# Fitting a nanobody to competence protein ComEA

A surface crowded with charged side chains poses a chemical problem: every charge that a binder buries loses water and needs a partner in its place. The target here, competence protein ComEA from unclassified Gammaproteobacteria, presented such a surface, with glutamates, aspartates and lysines spread across helices and loops.

Target sequence, possibly a single domain: MQVADNSMSGSDQTAMESAKVNVNKATVKELMKVKGMSAAKARAMVAYRKKHGDFKSLDDMKNVKGFKKMTDEQMKEMQDQLTVE

Starting nanobody: QVQLVESGGGLVQAGGSLRLSCAASGFTNPVWRMEWYRQAPGKEREGVALITRLGHGTRYADSVKGRFTISRDNAKNTVYLQMNSLKPEDTAVYYCNVPVDLSRNDRENYWGQGTQVTVSA

Co-folded model of the target and the binder:
Amino acid sequence: MQVADNSMSGSDQTAMESAKVNVNKATVKELMKVKGMSAAKARAMVAYRKKHGDFKSLDDMKNVKGFKKMTDEQMKEMQDQLTVE
Amino acid sequence: QVQLVESGGGLVQAGGSLRLSCAASGFTNPVWRMEWYRQAPGKEREGVALITRLGHGTRYADSVKGRFTISRDNAKNTVYLQMNSLKPEDTAVYYCNVPVDLSRNDRENYWGQGTQVTVSA
Repeated sequence: MQVADNSMSGSDQTAMESAKVNVNKATVKELMKVKGMSAAKARAMVAYRKKHGDFKSLDDMKNVKGFKKMTDEQMKEMQDQLTVE
Repeated sequence: QVQLVESGGGLVQAGGSLRLSCAASGFTNPVWRMEWYRQAPGKEREGVALITRLGHGTRYADSVKGRFTISRDNAKNTVYLQMNSLKPEDTAVYYCNVPVDLSRNDRENYWGQGTQVTVSA
């Protein structure tokens, strides 16, 4: 009989993805809830995905304006809170 | 050899509190992102909370925000989950997980054995 209804509400959240901020869907305000994510960085993230399309991996963040100056440590601390899916 | 050992589960009445611990050992790098998951009978495993590898950031599932607090003591390689205002729907086996990024496209997950939390009405 019937299809599994894993999209009944139109939202498909995996276990940890609901706790992480999705860089491809999040608003500037939602991105700013990420520790280490300033307003300027959040705006740059949104601008980047509008211009270049969705992030394919979190590694694409190193191409975003204002992120090149971050240490690997700072980047990883931020990326631990994020997802592309 | 890597080990993750959860403890602190048990039976508690609704509205009560529990504190879970996850002790990590055997990692070559003592700084790891740590995540709590839970799985109720007949349901898929779901993420509950995470803490970043240096402990500066925390994230929570919407269902537990304001009630659960994740923290870590890096000197002890231990992560805690303080669970307050527990509800029957919080009943599950709680697992800790350390995802280790071997490269940008390659990850290894280490899981604990789980600890049972039962919240009675």

All structures and outcomes were computed predictions, untested by experiment. Numbering runs sequentially along each chain, not by an antibody scheme, and residues belong to the binder unless assigned to the target. Each round modified the incumbent, the best design so far.

Round 1. R104K changed a CDR3 arginine that grazed target Asp59. With it applied, predicted binding was reduced, and the starting design stayed. No reliable pose emerged, and so slight a contact did not explain the loss.

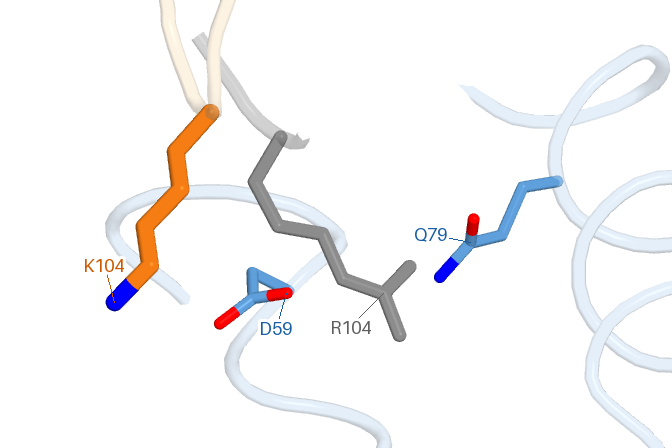
R104K with target Asp59 and Gln79; close-ups show the old side chain gray, the new orange and target residues blue. Each close-up shows one of several predicted models, with close polar atoms joined by dashes; only those that persist from model to model count as bonds in the text.

Round 2. G47F replaced a framework glycine that brushed target Ala15 and Met16. Recognition was expected to deteriorate, and glycine was retained. The variant could not be placed with confidence, perhaps because the ring lacked room beside the target loop.

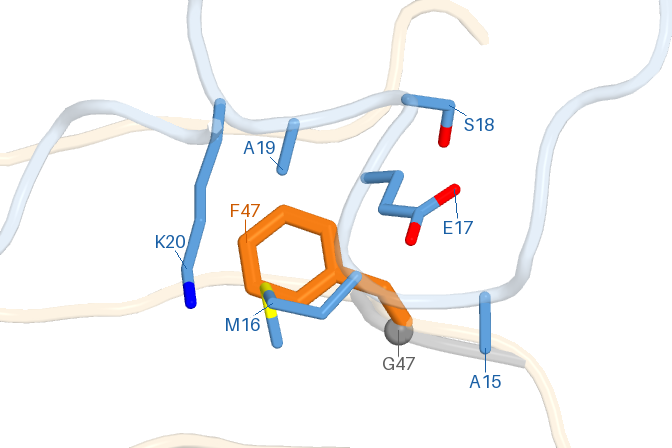
G47F overlaid on the earlier pose, with target Ala15 through Lys20.

Round 3. R53D reversed a CDR2 charge. Arg53 lay against target Lys76, made backbone hydrogen bonds to target Glu77 and Asp80, and formed a salt bridge with the latter. The substitution left the modelled binder holding less tightly and was dropped. Its pose was uncertain, but aspartate would plausibly repel the carboxylate that arginine had attracted.

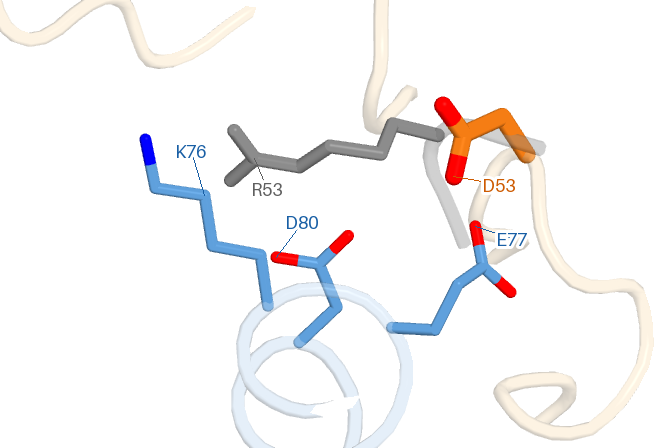
R53D overlaid on the earlier pose, with target Lys76, Glu77 and Asp80.

Round 4. L54F+D101E+R107Y altered Leu54, resting on target Glu73 and Glu77; Asp101, without a steady partner; and Arg107, near the like charge of target Lys20. Computed binding was reduced, and the set was discarded. With no dependable pose, no single substitution could be blamed.

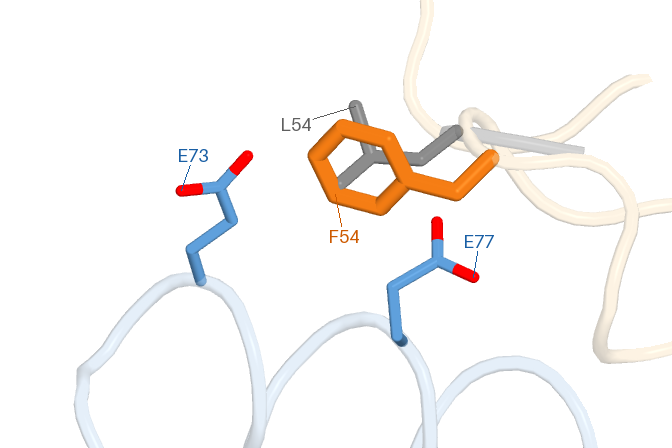
L54F overlaid on the earlier pose, with target Glu73 and Glu77.

Round 5. N29F+L54F+D106R combined the same Leu54 substitution with two at positions lacking steady target contact. Recognition was predicted to improve, and this became the incumbent. Phe54 kept leucine's packing and its backbone hydrogen bond to target Glu77, while Phe29 and Arg106 remained unengaged. These contacts did not explain the gain.

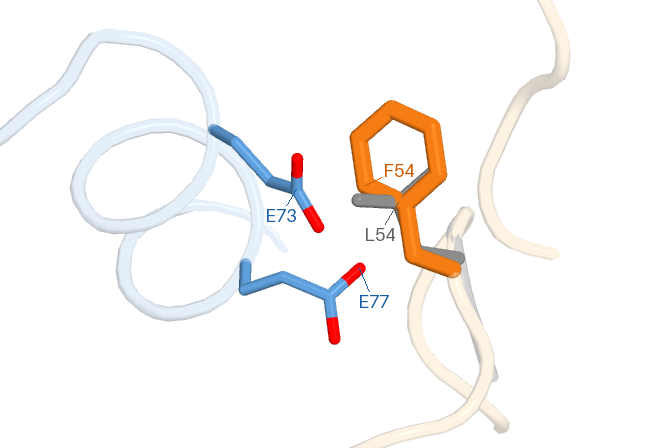
L54F in the new pose, with target Glu73 and Glu77.

Round 6. E46T+D101E+L102I changed framework Glu46, which skimmed target Ala15, and two CDR3 residues without lasting contacts. The set left the modelled binder holding far more tightly and was carried forward. In a shifted pose, target Glu17 gained a hydrogen bond from Thr46, a salt bridge with Arg38, and packing from Thr46 and Ala61. Leu50 reached target Gln81, while contacts with target Ala15 and Met16 were lost. Removing the negative charge at position 46 probably let the target's glutamate approach, though this round alone could not assign credit.

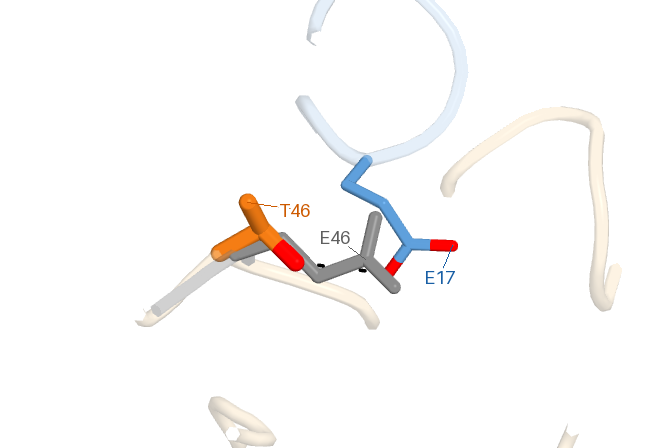
E46T in the new pose, with target Glu17.

Round 7. G47A+R53K+F54Y altered Gly47, now lightly touching target Glu17 through Ala19; Arg53, paired with target Asp80; and Phe54, on target Glu73 and Glu77. With these applied, predicted binding fell sharply, and the incumbent stood. No trustworthy pose remained, although each substitution was chemically conservative.

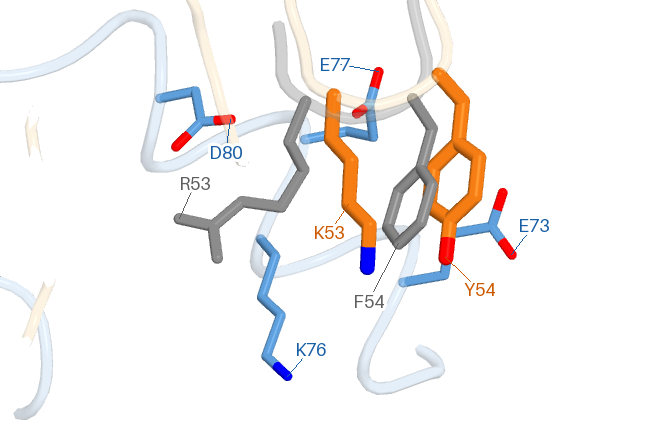
R53K+F54Y overlaid on the earlier pose, with target Glu73, Lys76, Glu77 and Asp80.

Round 8. T46N+A49T+G55P replaced Thr46, hydrogen-bonded to target Glu17, along with Ala49 and Gly55, which grazed target Ala19 and Glu77 respectively. Recognition was expected to deteriorate greatly, and the set was rejected. The pose was unresolved; a lost hydrogen bond, crowding or a constrained CDR2 backbone could each have contributed.

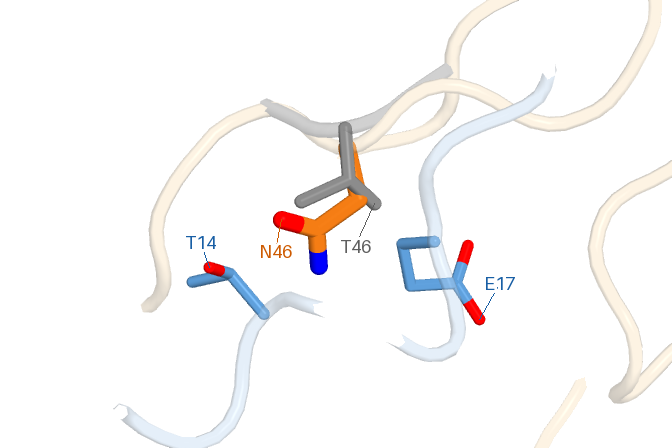
T46N overlaid on the earlier pose, with target Thr14 and Glu17.

Round 9. A49P changed only the alanine bordering target Ala19. It left predicted binding much weaker, without a settled pose, and alanine stayed. Proline lacks a backbone amide hydrogen and may have distorted the strand leading into CDR2.

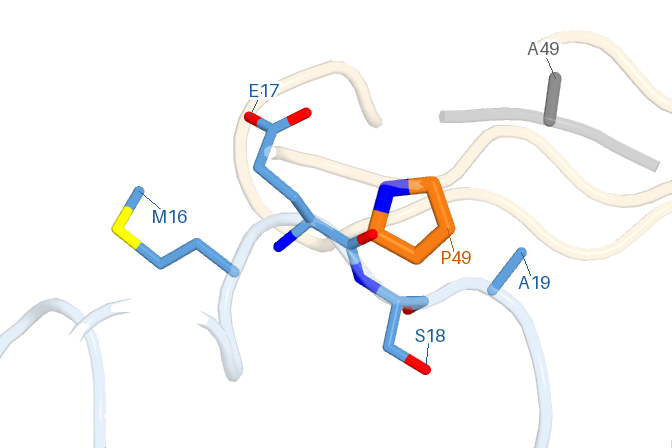
A49P overlaid on the earlier pose, with target Met16 through Ala19.

Round 10. T46A+L50R+R53K changed the partners of target Glu17 and Asp80, plus Leu50, which nestled against target Ala19, Lys20 and Gln81. Computed binding was greatly reduced, and none was kept. No reliable pose was found, but alanine could not supply threonine's hydroxyl, and Arg50 may have been repelled by target Lys20.

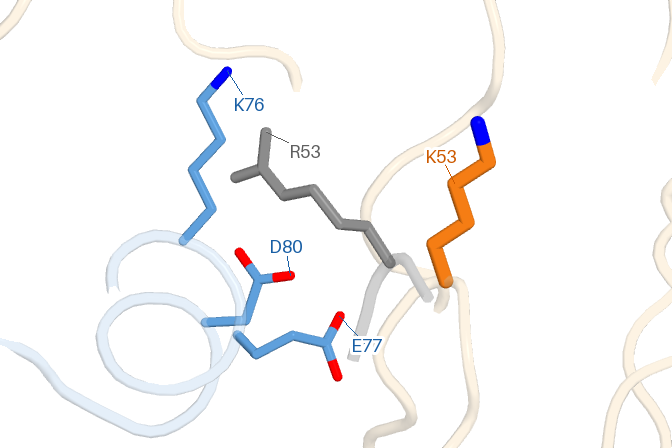
R53K overlaid on the earlier pose, with target Lys76, Glu77 and Asp80.

Round 11. T46N+F54N+G55D altered Thr46, on target Glu17, and Phe54 and Gly55, both beside target Glu77. Recognition was predicted to deteriorate severely, so the incumbent remained. Placement was uncertain; reduced packing and an added acid near the target's glutamates were possible causes.

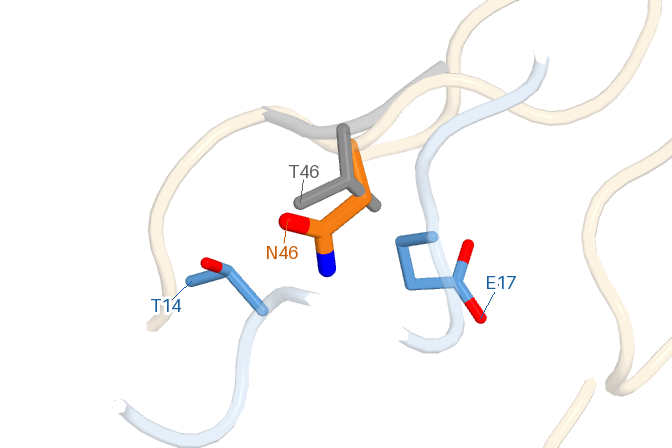
T46N overlaid on the earlier pose, with target Thr14 and Glu17.

Round 12. T52H+R53N+G55R replaced the salt-bridging Arg53, the peripheral Gly55, and Thr52, which hydrogen-bonded to target Glu77 and sat against target Asp80 and Gln81. The set left modelled binding far looser and was dropped. No clear pose formed, possibly because histidine crowded the helix or asparagine lacked the needed charge.

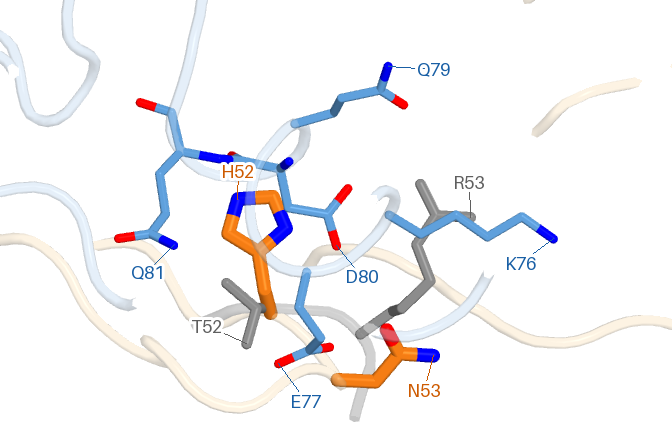
T52H+R53N overlaid on the earlier pose, with target Glu77, Asp80 and Gln81.

Round 13. T46E returned the threonine on target Glu17 to its starting identity. With it applied, predicted binding was greatly reduced, and threonine stayed. Glu46 found no steady partner, the pose shifted toward target Ala15 and Met16, and Arg38 lost its salt bridge to target Glu17. This reversal isolated position 46 as important to the gain in round 6, consistent with repulsion between the two glutamates.

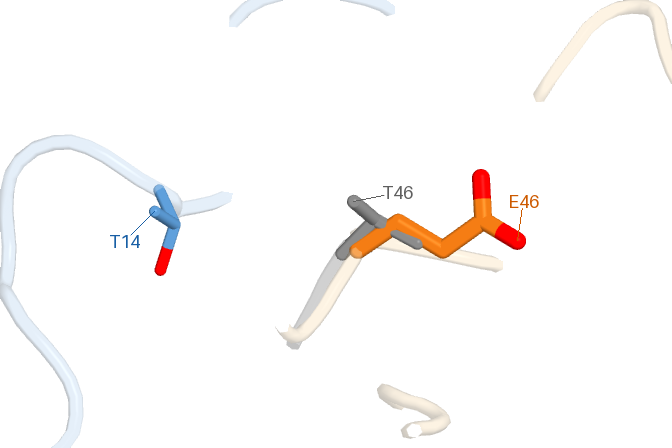
T46E in the new pose, with target Thr14.

Round 14. R53K, now alone, exchanged the cation paired with target Asp80. Recognition was expected to deteriorate sharply, and arginine was retained. Lys53 kept only the backbone hydrogen bond to target Glu77. The pose shifted, breaking the Glu35 salt bridge to target Lys20 and the Arg38 and Thr46 bonds to target Glu17. Charge alone seemed insufficient; arginine's reach and forked guanidinium group probably mattered too.

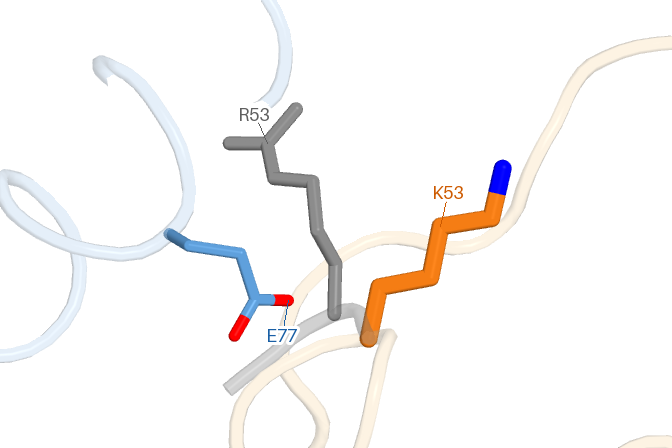
R53K in the new pose, with target Glu77.

Round 15. T46Y+A49Q+L50I changed three residues along the target loop, the first on target Glu17 and the others at target Ala19. They left computed binding much weaker and were discarded. The variant had no convincing pose, perhaps because of added bulk at positions 46 and 49 or altered branching at 50.

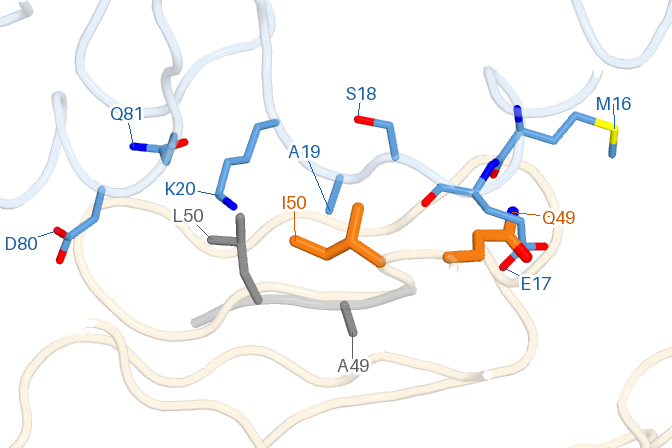
A49Q+L50I overlaid on the earlier pose, with target Met16 through Lys20, Asp80 and Gln81.

Round 16. G47M+F54Y+G55R altered the glycines skirting target Glu17 and Glu77, and the ring lying on target Glu73 and Glu77. Predicted binding was greatly reduced, and the incumbent held. The pose was indeterminate; long side chains may not have fitted where the glycines had been.

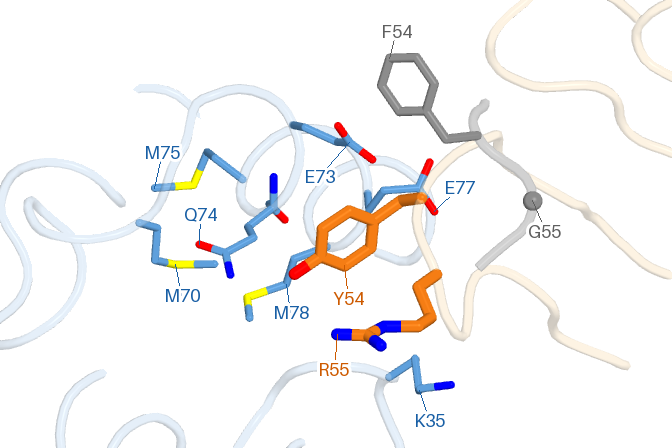
F54Y+G55R overlaid on the earlier pose, with target Lys35, Glu73 and Glu77.

Round 17. R104K revisited Arg104, which by now had no steady target contact. Recognition was predicted to improve, and the variant became the incumbent. Lys104 made no lasting contact either, so the gain was unexplained. The contrast with round 1 showed that a substitution's computed effect could depend on its background.

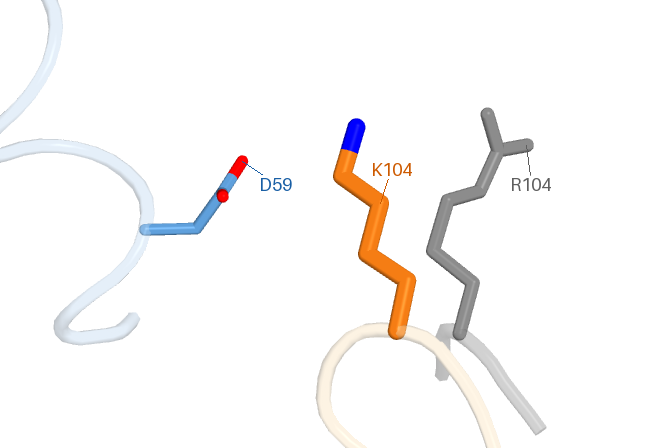
R104K with target Asp59.

Round 18. G47Y+T52S+R107I changed Gly47, beside target Glu17 through Ala19; Thr52, against target Glu77, Asp80 and Gln81; and Arg107, which just reached target Asp5. The set left the modelled binder holding far less tightly and was rejected. No secure pose emerged. Crowding at position 47 or the loss of threonine's methyl group might have been responsible.

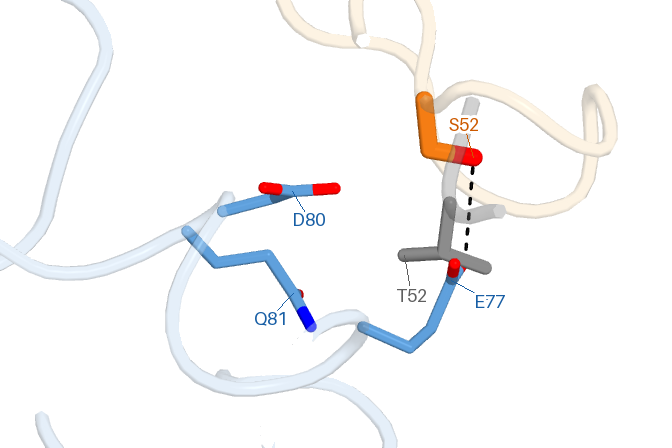
T52S with target Glu77, Asp80 and Gln81.

The best design came from round 17 and carried N29F+E46T+L54F+D101E+L102I+R104K+D106R. It was predicted to bind far better than the start, with moderate confidence in its interface.

Final nanobody: QVQLVESGGGLVQAGGSLRLSCAASGFTFPVWRMEWYRQAPGKERTGVALITRFGHGTRYADSVKGRFTISRDNAKNTVYLQMNSLKPEDTAVYYCNVPVEISKNRRENYWGQGTQVTVSA

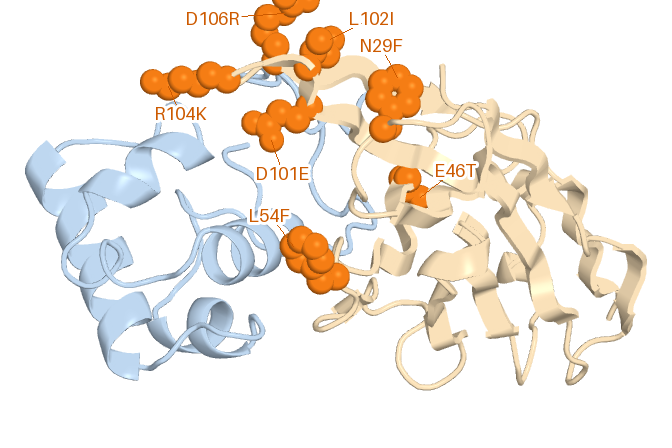
The final complex, with the target pale blue, the binder pale orange and side chains differing from the start as orange spheres.

The predictions favored a binder that engaged two parts of ComEA. On the acidic helix, they favored arginine at position 53, joining Arg33 on target Asp80; a small hydrogen-bonding threonine at 52; and a nonpolar side chain at 54 across target Glu73 and Glu77. On the loop, they favored neutral, hydroxyl-bearing Thr46 with Arg38 around target Glu17, acidic Glu35 opposite target Lys20, and Leu50 spanning target Ala19, Lys20 and Gln81. They disfavored glutamate at 46, bulk at 47, proline at 49, and aspartate or even lysine at 53. Replacing Gly55 also appeared risky, although it was never tested alone.